Researcher: The target is a cupin type-1 domain-containing protein from Actinomycetes: MDVKFDPERHIRNIYREPAVALLSPHGEVLRGISGTSGASEEFPAAQEIGVDRIVMQPGSAFELHTHPGAHILYVLRARGLIHVDGTDYEMTEGDTVYVPAHYAHGVRTHPDAEGPVEFLAFGIPHMPLDSPHRMSLVAP

The starting design is an 85-residue minibinder: MRKTRREREEDRRRDRKHRQSDAFNEALMDLGDVLKANFGDGSPGARRAVEAAYRRARRAADALGKRSILAMADRVRARYLRSLQ

Here is the predicted structure of the unmutated complex.
């Protein structure tokens, strides 16, 4: 099926679109965390890649989890911590973070962050923000 | 440069959309709190409390007009129902 380029669907400004609350895979509300889906949301059949903006209020966290696809994070604002193999690593504005498929990681705001941590999350392949299959929780 | 009538109308639409999203986020968070307080409790009172919070979240989601957002409230309610099994 042909996909004609349509600016109304192919171009999306993730700051003009409001951020919406997110759920864990188990249907639990992720307090302090919201996200805005990128333009590929309009094209669910073409899920080779996608990007979403994530906003994490101070004190919020993604528990340890995995994704079926690889992720690349690009930090837009403030400072976060990514937890891998028992160690926290700082990620700050301009950092890109490669997370291989099925790699266990957690993400939280840095305790010294003065405001929301914002980052892009690229999925390869992409899983929608509202999919219960986007992430799988891992026991600590 | 001064904004045109069209630009003012677009700003009002964008502002309304953000207010609707904020209202949904608040309603969904309230539903999450009600679920937590009543998790595993199948009494008629608990069921009514969860259903009421669900309906409020569902109405707020409907205002945003996205199927995926409507499904979020459904998923939180489904989590409650599973806790009764």
């Amino acid at each position: 099926m042909d996909v004609k380029f349509d600016p109304e669907r192919h171009i999306r400004n993730i700051y003009r679109e409001p951020a919406v609350a997110l759920l864990s895979p188990h249907g639990e509300v992720l307090r302090g965390i919201s996200g805005t889906s990128g333009a590929s949301e309009e094209f669910p059949a073409a899920q080779e890649i996608g990007v979403d903006r994530i906003v994490m209020q101070p004190g919020s966290a993604f528990e340890l989890h995995t994704h079926p696809g690889a992720h690349i994070l690009y930090v837009l604002r403030a400072r976060g911590l990514i937890h891998v193999d028992g160690t926290d690593y700082e990620m700050t504005e301009g950092d890109t973070v490669y997370v291989p498929a099925h790699y266990a990681h957690g993400v939280r705001t840095h305790p010294d962050a003065e405001g929301p941590v914002e980052f892009l999350a690229f999925g390869i392949p992409h899983m929608p923000l509202d999919s219960p299959h986007r992430m799988s929780l891992v026991a600590p | 440069m001064r904004k045109t009538r069209r630009e003012r109308e677009e700003d009002r639409r964008r502002d309304r959309k953000h207010r609707q999203s904020d209202a949904f986020n608040e309603a969904l968070m309230d539903l999450g709190d009600v679920l937590k307080a009543n998790f595993g409790d199948g009494s008629p009172g608990a069921r009514r409390a969860v259903e009421a919070a669900y309906r409020r979240a569902r109405r707020a989601a409907d205002a945003l007009g996205k199927r995926s957002i409507l499904a979020m409230a459904d998923r939180v309610r489904a989590r409650y129902l599973r806790s009764l099994q």

How does it sit?

Modeller: Binder helix 1 lies along target loop residues from Arg16 to Ala21 and reaches Val29 and Arg31. Helix 3 meets the target around Leu23, His26 to Glu28, and Asp130. These structures and all the binding effects, however plausible, are computed, not measured.

Researcher: Is the binder mutation Val76→Arg predicted to be deleterious to binding?

Modeller: Yes, severely. Val76 rests against target Leu23, and the variant cannot be placed reliably. A long, charged side chain probably suits that hydrophobic spot poorly.

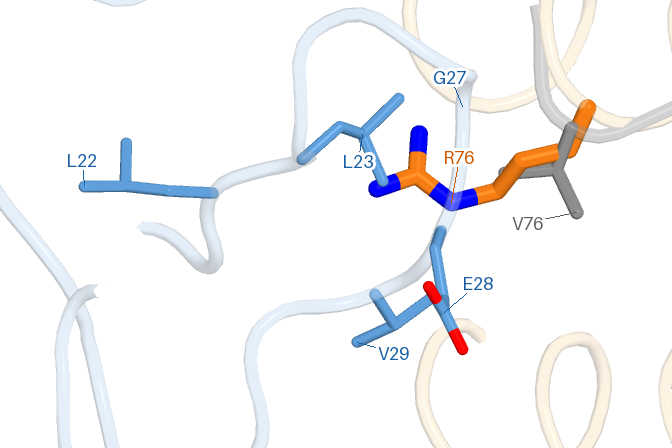
Val76→Arg overlaid on the earlier pose near target Leu23 and Val29, with the old side chain gray, the new one orange and target residues blue. Only one of the repeated predictions is pictured each time, with dashes for its possible hydrogen bonds; the text goes by what most predictions agree on, which may be fewer bonds.

Researcher: Does Ser21→Ala/Asn25→Tyr/Leu28→His strengthen binding?

Modeller: No, predicted binding gets much weaker. In the baseline, Ser21 and Asn25 hydrogen-bond to the target backbone at Ala19, Asn25 also bonds to target Ala21, and Leu28 touches target Val29. No dependable pose emerges for the variant, and the blame cannot be divided.

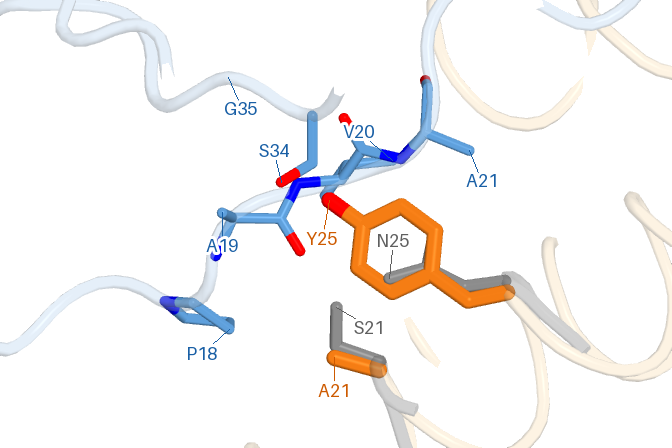
Asn25→Tyr/Ser21→Ala overlaid on the earlier pose, beside target Pro18 to Ala21.

Researcher: Quick check on Ser68→Pro: gain, loss, or wash?

Modeller: A predicted loss. Proline still touches target Asp130 but lacks serine's hydrogen bond to it. Losing a polar side chain beside that acid may matter, as may proline's rigidity.

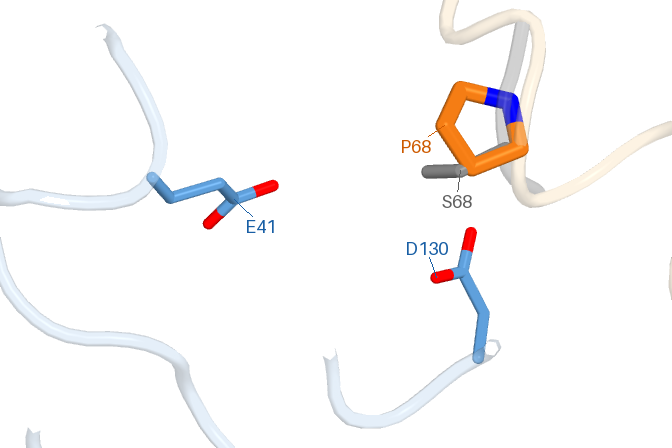
Ser68→Pro with target Glu41 and Asp130.

Researcher: If Lys66→His were the only difference from the baseline, would binding remain the same?

Modeller: No, it is predicted to fall sharply. This binder loop residue trades a salt bridge with target Glu41 for a hydrogen bond to target Arg12, while binder Ser68 switches its hydrogen bond from target Asp130 to Glu41. Removing lysine's charge near Arg12 apparently does not compensate.

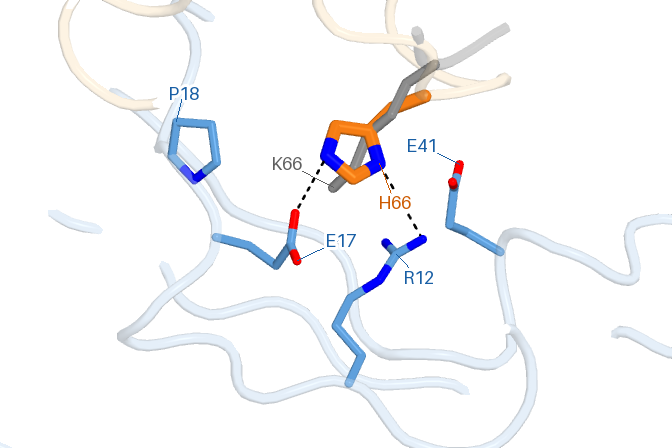
Lys66→His near target Arg12 and Glu41, with the old binder overlaid on the new pose.

Researcher: Is Leu35→Val deleterious?

Modeller: No, it is predicted to be advantageous, and it joins the baseline. Neither side chain makes lasting target contact from this helix 1 position. Binder Met72 gains contact with target Val20, so the effect may be indirect, but the cause is unclear.

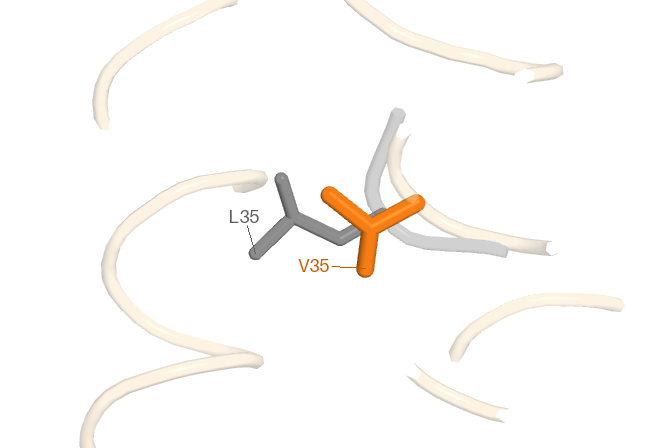
Leu35→Val, with no target residue close enough to draw.

Researcher: Does Met72→Phe strengthen binding?

Modeller: No, modelled binding gets far weaker. On helix 3, the ring keeps target Leu23 and Asp130 but exchanges Val20 for Ala21 and Leu22, and binder Ser68 loses its hydrogen bond to Asp130. Flexible methionine may fit where a rigid ring cannot.

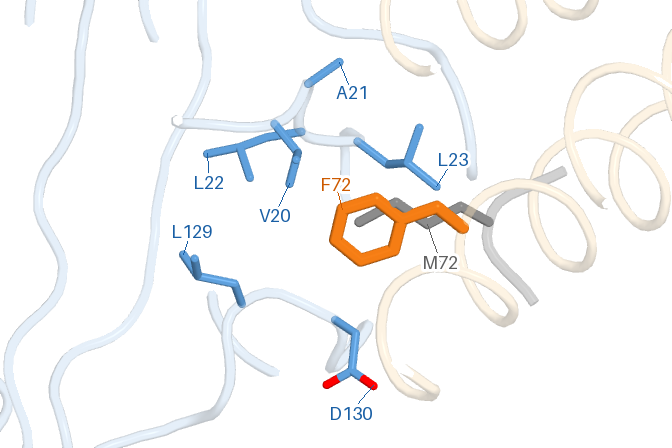
Met72→Phe with target Val20 to Leu23 and Asp130.

Researcher: Arg14→Lys/Phe24→Tyr/Arg82→Ile: gain, loss, or wash?

Modeller: A large predicted loss. Lys14 still touches target Arg16 and Tyr24 target Val20, but Ile82 drops a hydrogen bond to the backbone of target His26. Binder Asn25 also stops nestling against target Ala21, and the bonds around target Asp130 rearrange. This trial isolates no single cause.

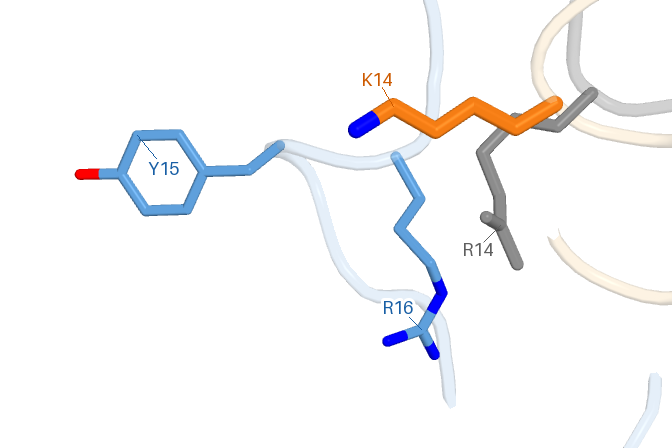
Arg14→Lys with target Tyr15 and Arg16.

Researcher: With only Met29→Asp/Asp33→Gly/Arg79→Tyr changed, would binding remain the same?

Modeller: Yes, roughly, in the prediction, so the baseline stays. Asp29 takes over Asp33's salt bridge to target Arg31. Tyr79 gives up a bridge to target Glu28 but lies along His26 to Glu28. The gains and losses may cancel.

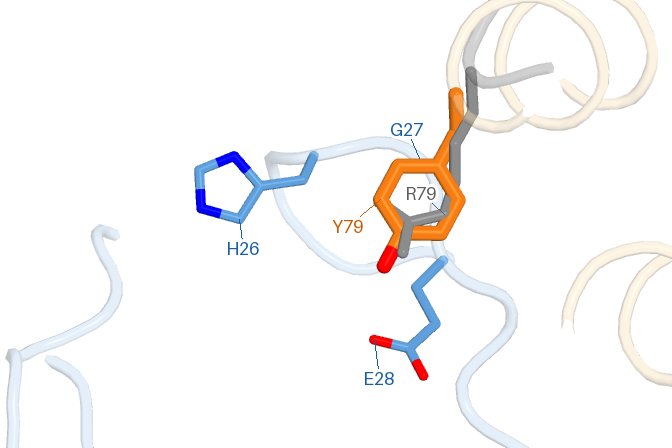
Arg79→Tyr with target His26, Gly27 and Glu28.

Researcher: Is Arg75→Leu deleterious?

Modeller: Yes, predicted binding suffers. Leucine keeps the contact with target Leu23 but loses Pro132 and the hydrogen bond to Ser24's backbone. Arginine's reach and polar tip seem useful on this part of helix 3.

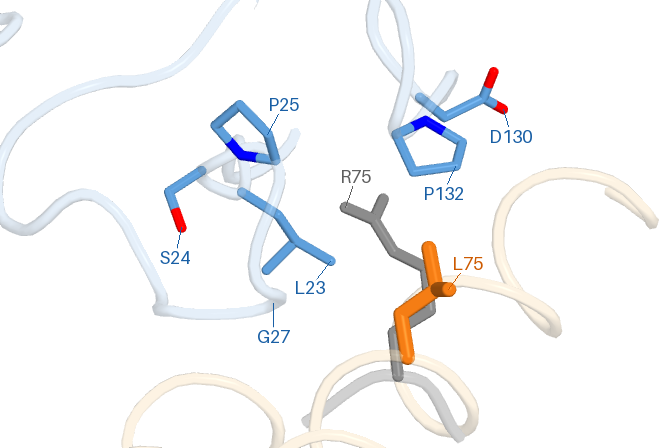
Arg75→Leu with target Leu23, Ser24 and Pro132.

Researcher: Does Ser68→Arg strengthen binding?

Modeller: No, predicted binding stays about the same, and the mutation is not kept. Salt bridges to target Glu41 and Asp130 replace serine's hydrogen bond. They may only just repay the cost of ordering a long side chain and stripping water from the charges.

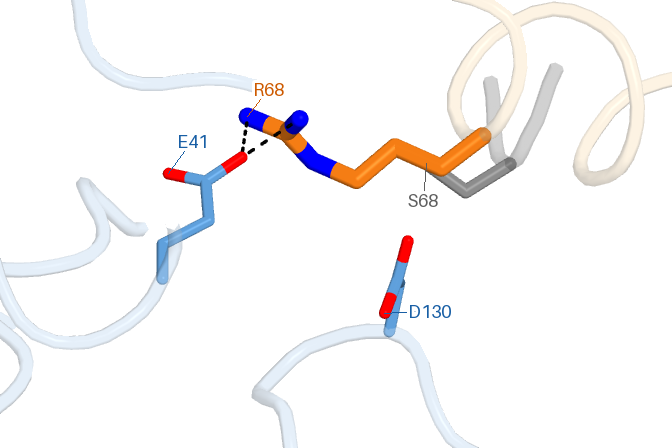
Ser68→Arg with target Glu41 and Asp130.

Researcher: Quick check on Met29→Tyr: gain, loss, or wash?

Modeller: A predicted gain, carried forward. Methionine only grazes target Val29 and Arg31. Tyrosine settles against target Ala21, Val29, Arg31 and Gly32, and hydrogen-bonds to the backbone of Ile33, in a strand. The ring plausibly fills spare space while its hydroxyl anchors it. Binder Ser68 loses its bond to target Asp130 here too, so that bond seems dispensable.

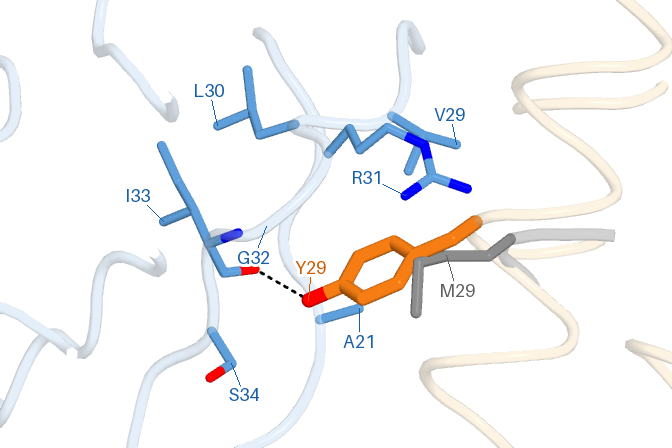
Met29→Tyr with target Ala21 and Val29 to Ser34.

Researcher: If Lys17→Ile/Ser21→Ile/Asn25→Leu were the only difference, would binding hold steady?

Modeller: No, it is expected to decrease greatly. Ile17 loses the salt bridge to target Glu17 and the contact with Pro18. Ile21 and Leu25 still touch the target, but their side chains cannot hydrogen-bond to its backbone at Ala19 and Ala21. Covering backbone groups without partnering them may be costly, though the mutations are not separated.

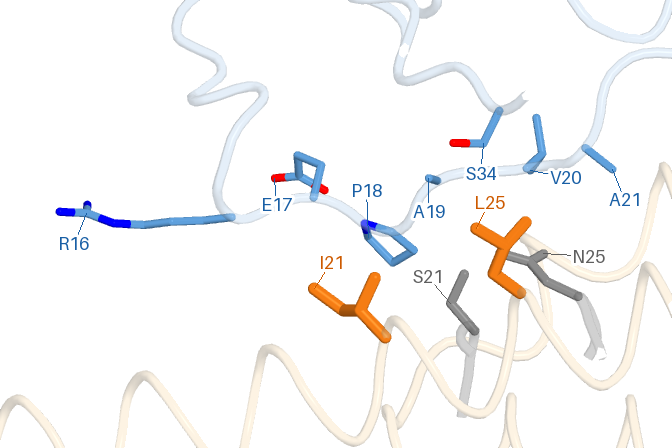
Asn25→Leu/Ser21→Ile with target Pro18 to Ala21 and Ser34.

Researcher: Is Lys17→Leu/Val76→Ile/Arg79→Ile deleterious?

Modeller: Yes, strongly so in the prediction. Leu17 lies against target Arg16 to Pro18 without bridging to Glu17. Ile76 loses target Val29, and Ile79 keeps only target Gly27, forfeiting bonds to His26 and Glu28. Lost charge pairing and altered packing could both contribute.

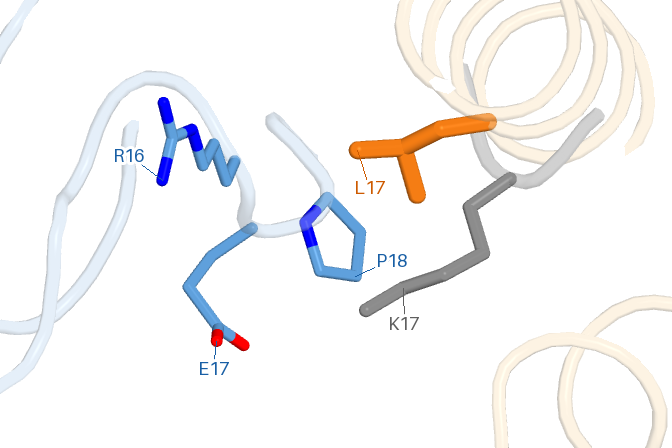
Lys17→Leu with target Arg16, Glu17 and Pro18.

Researcher: Does Asp33→Glu strengthen binding?

Modeller: No, computed binding gets weaker. The salt bridge to target Arg31 survives, but the close packing against it goes, and binder Tyr29 loses target Arg31 and Gly32. The longer acid may disturb that neighbouring fit.

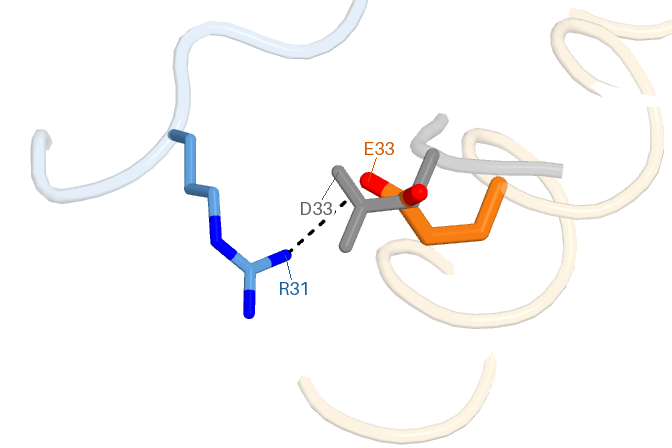
Asp33→Glu with target Arg31.

Researcher: Arg14→Trp/Ser21→Thr/Arg82→Gln: gain, loss, or wash?

Modeller: A predicted gain, and all three enter the baseline. Trp14 removes a positive charge beside target Arg16 and lies against both Arg16 and Glu17. Thr21 loses the hydrogen bond to target Ala19 but adds Val20 to its Pro18 contact. Gln82 makes no lasting contact, where arginine merely brushes target His26. Binder Asp30 also gains a bridge to target Arg31. Less repulsion and better packing are plausible reasons, but no mutation earns the credit alone.

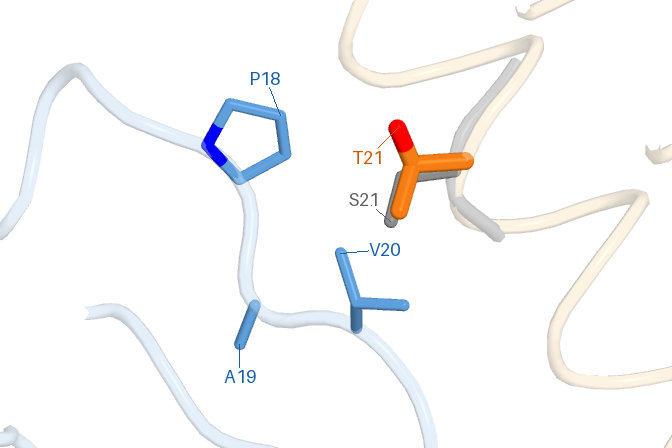
Ser21→Thr with target Pro18, Ala19 and Val20.

Researcher: Would binding remain the same with His18→Trp/Tyr29→Leu/Arg79→Tyr?

Modeller: No, it is predicted to decrease. Trp18 touches target Glu17 and Pro18 but loses the hydrogen bond to Arg16's backbone. Leu29 retains only target Val29 and Arg31, and Tyr79 loses the bridge to target Glu28. Each position surrenders a polar interaction, so any could be responsible.

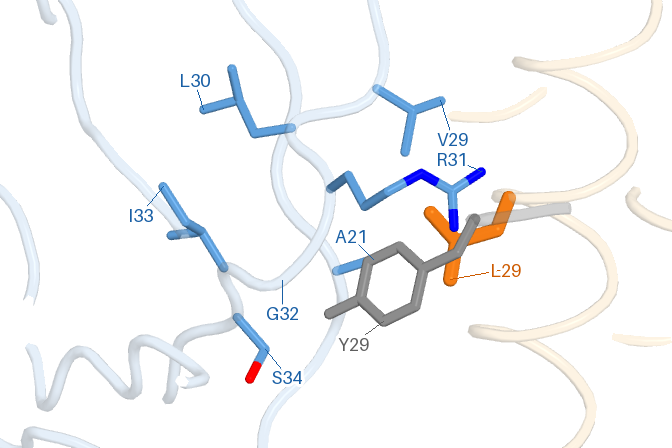
Tyr29→Leu with target Ala21 and Val29 to Ser34.

Researcher: Is Arg75→Tyr deleterious?

Modeller: Yes, it is predicted to be. In this baseline arginine contacts only target Leu23, as does tyrosine, so the contacts do not explain the loss. That also makes the lost bonds a less certain explanation for Arg75→Leu.

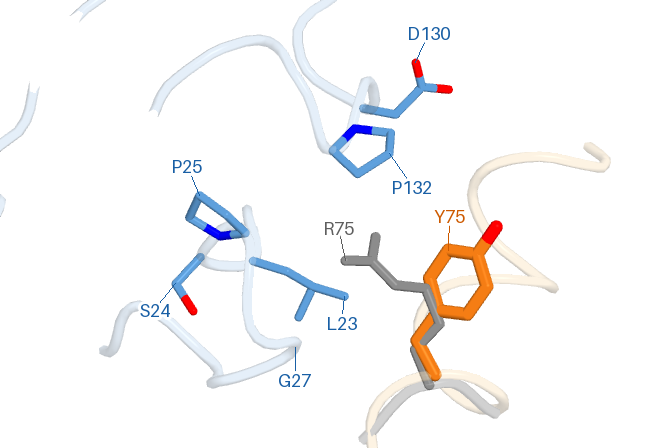
Arg75→Tyr with target Leu23, Ser24 and Pro132.

Researcher: Does Glu10→Leu strengthen binding?

Modeller: No, modelled binding stays about level, and Glu10 remains. Leucine gives up a salt bridge to target Arg16 without finding another contact, suggesting that this pairing, early in helix 1, adds little.

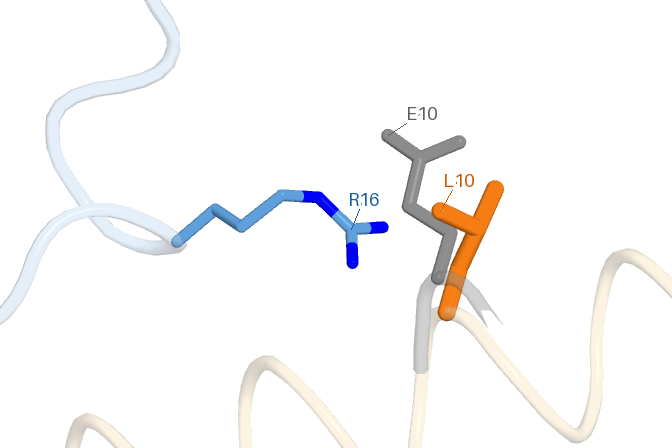
Glu10→Leu with target Arg16.

Researcher: Quick check on Phe24→Tyr: gain, loss, or wash?

Modeller: A predicted loss. Both rings touch target Val20, while binder Asp30 loses its bridge to target Arg31. The added hydroxyl may be unwelcome in a hydrophobic spot, although the local contacts do not establish that.

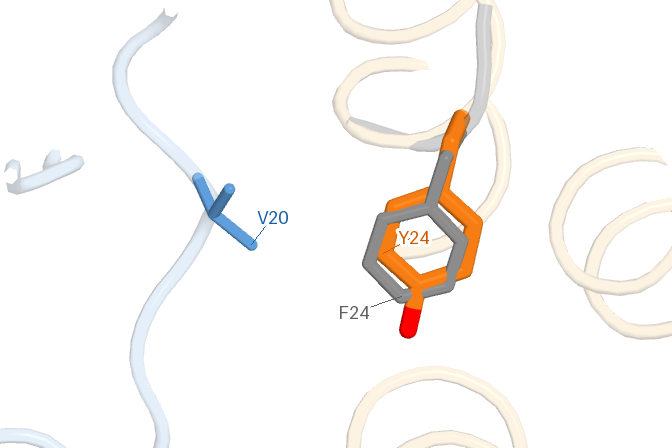
Phe24→Tyr with target Val20.

Researcher: Which design ranks best overall?

Modeller: The one carrying Arg14→Trp/Ser21→Thr/Met29→Tyr/Leu35→Val/Arg82→Gln. It has a confidently modelled interface and is predicted to bind far better than the start: MRKTRREREEDRRWDRKHRQTDAFNEALYDLGDVVKANFGDGSPGARRAVEAAYRRARRAADALGKRSILAMADRVRARYLQSLQ

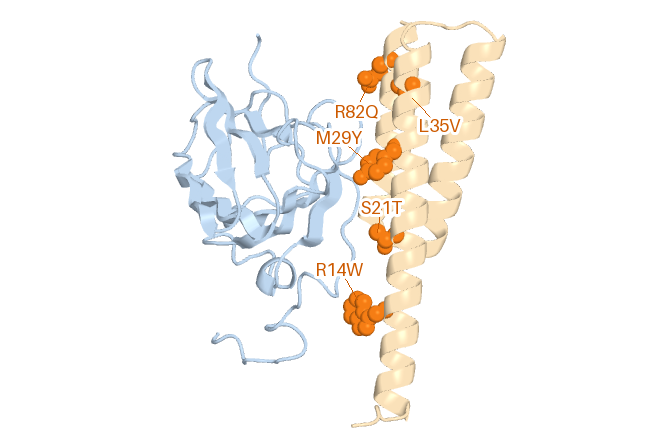
The whole final complex, with the target pale blue, the binder pale orange and side chains that differ from the start as orange spheres.

Researcher: What does this target want from a binder?

Modeller: The predictions favor close packing along the target's loops, combined with hydrogen bonds to its backbone. On binder helix 1, the clearest case is Tyr29, whose ring covers the surface around target Val29 while its hydroxyl reaches Ile33. They also favor phenylalanine at 24 against target Val20, a short acid at 33 facing target Arg31, and valine at 35, away from the interface. Trp14, Thr21 and Gln82 are supported only as a set. The case for keeping polar Lys17, His18, Asn25 and Arg79 likewise rests on combined mutations.

On helix 3, the predictions favor flexible Met72, long, charged Arg75 and small, hydrophobic Val76 around target Leu23, with Lys66 in the binder's preceding loop. They argue against rings at 72 or 75, leucine at 75, arginine at 76, proline at 68, and wholesale replacement of polar contacts with hydrophobic ones. A salt bridge alone is a poor guide: adding bridges at binder position 68 or removing the one at 10 leaves predicted binding about the same.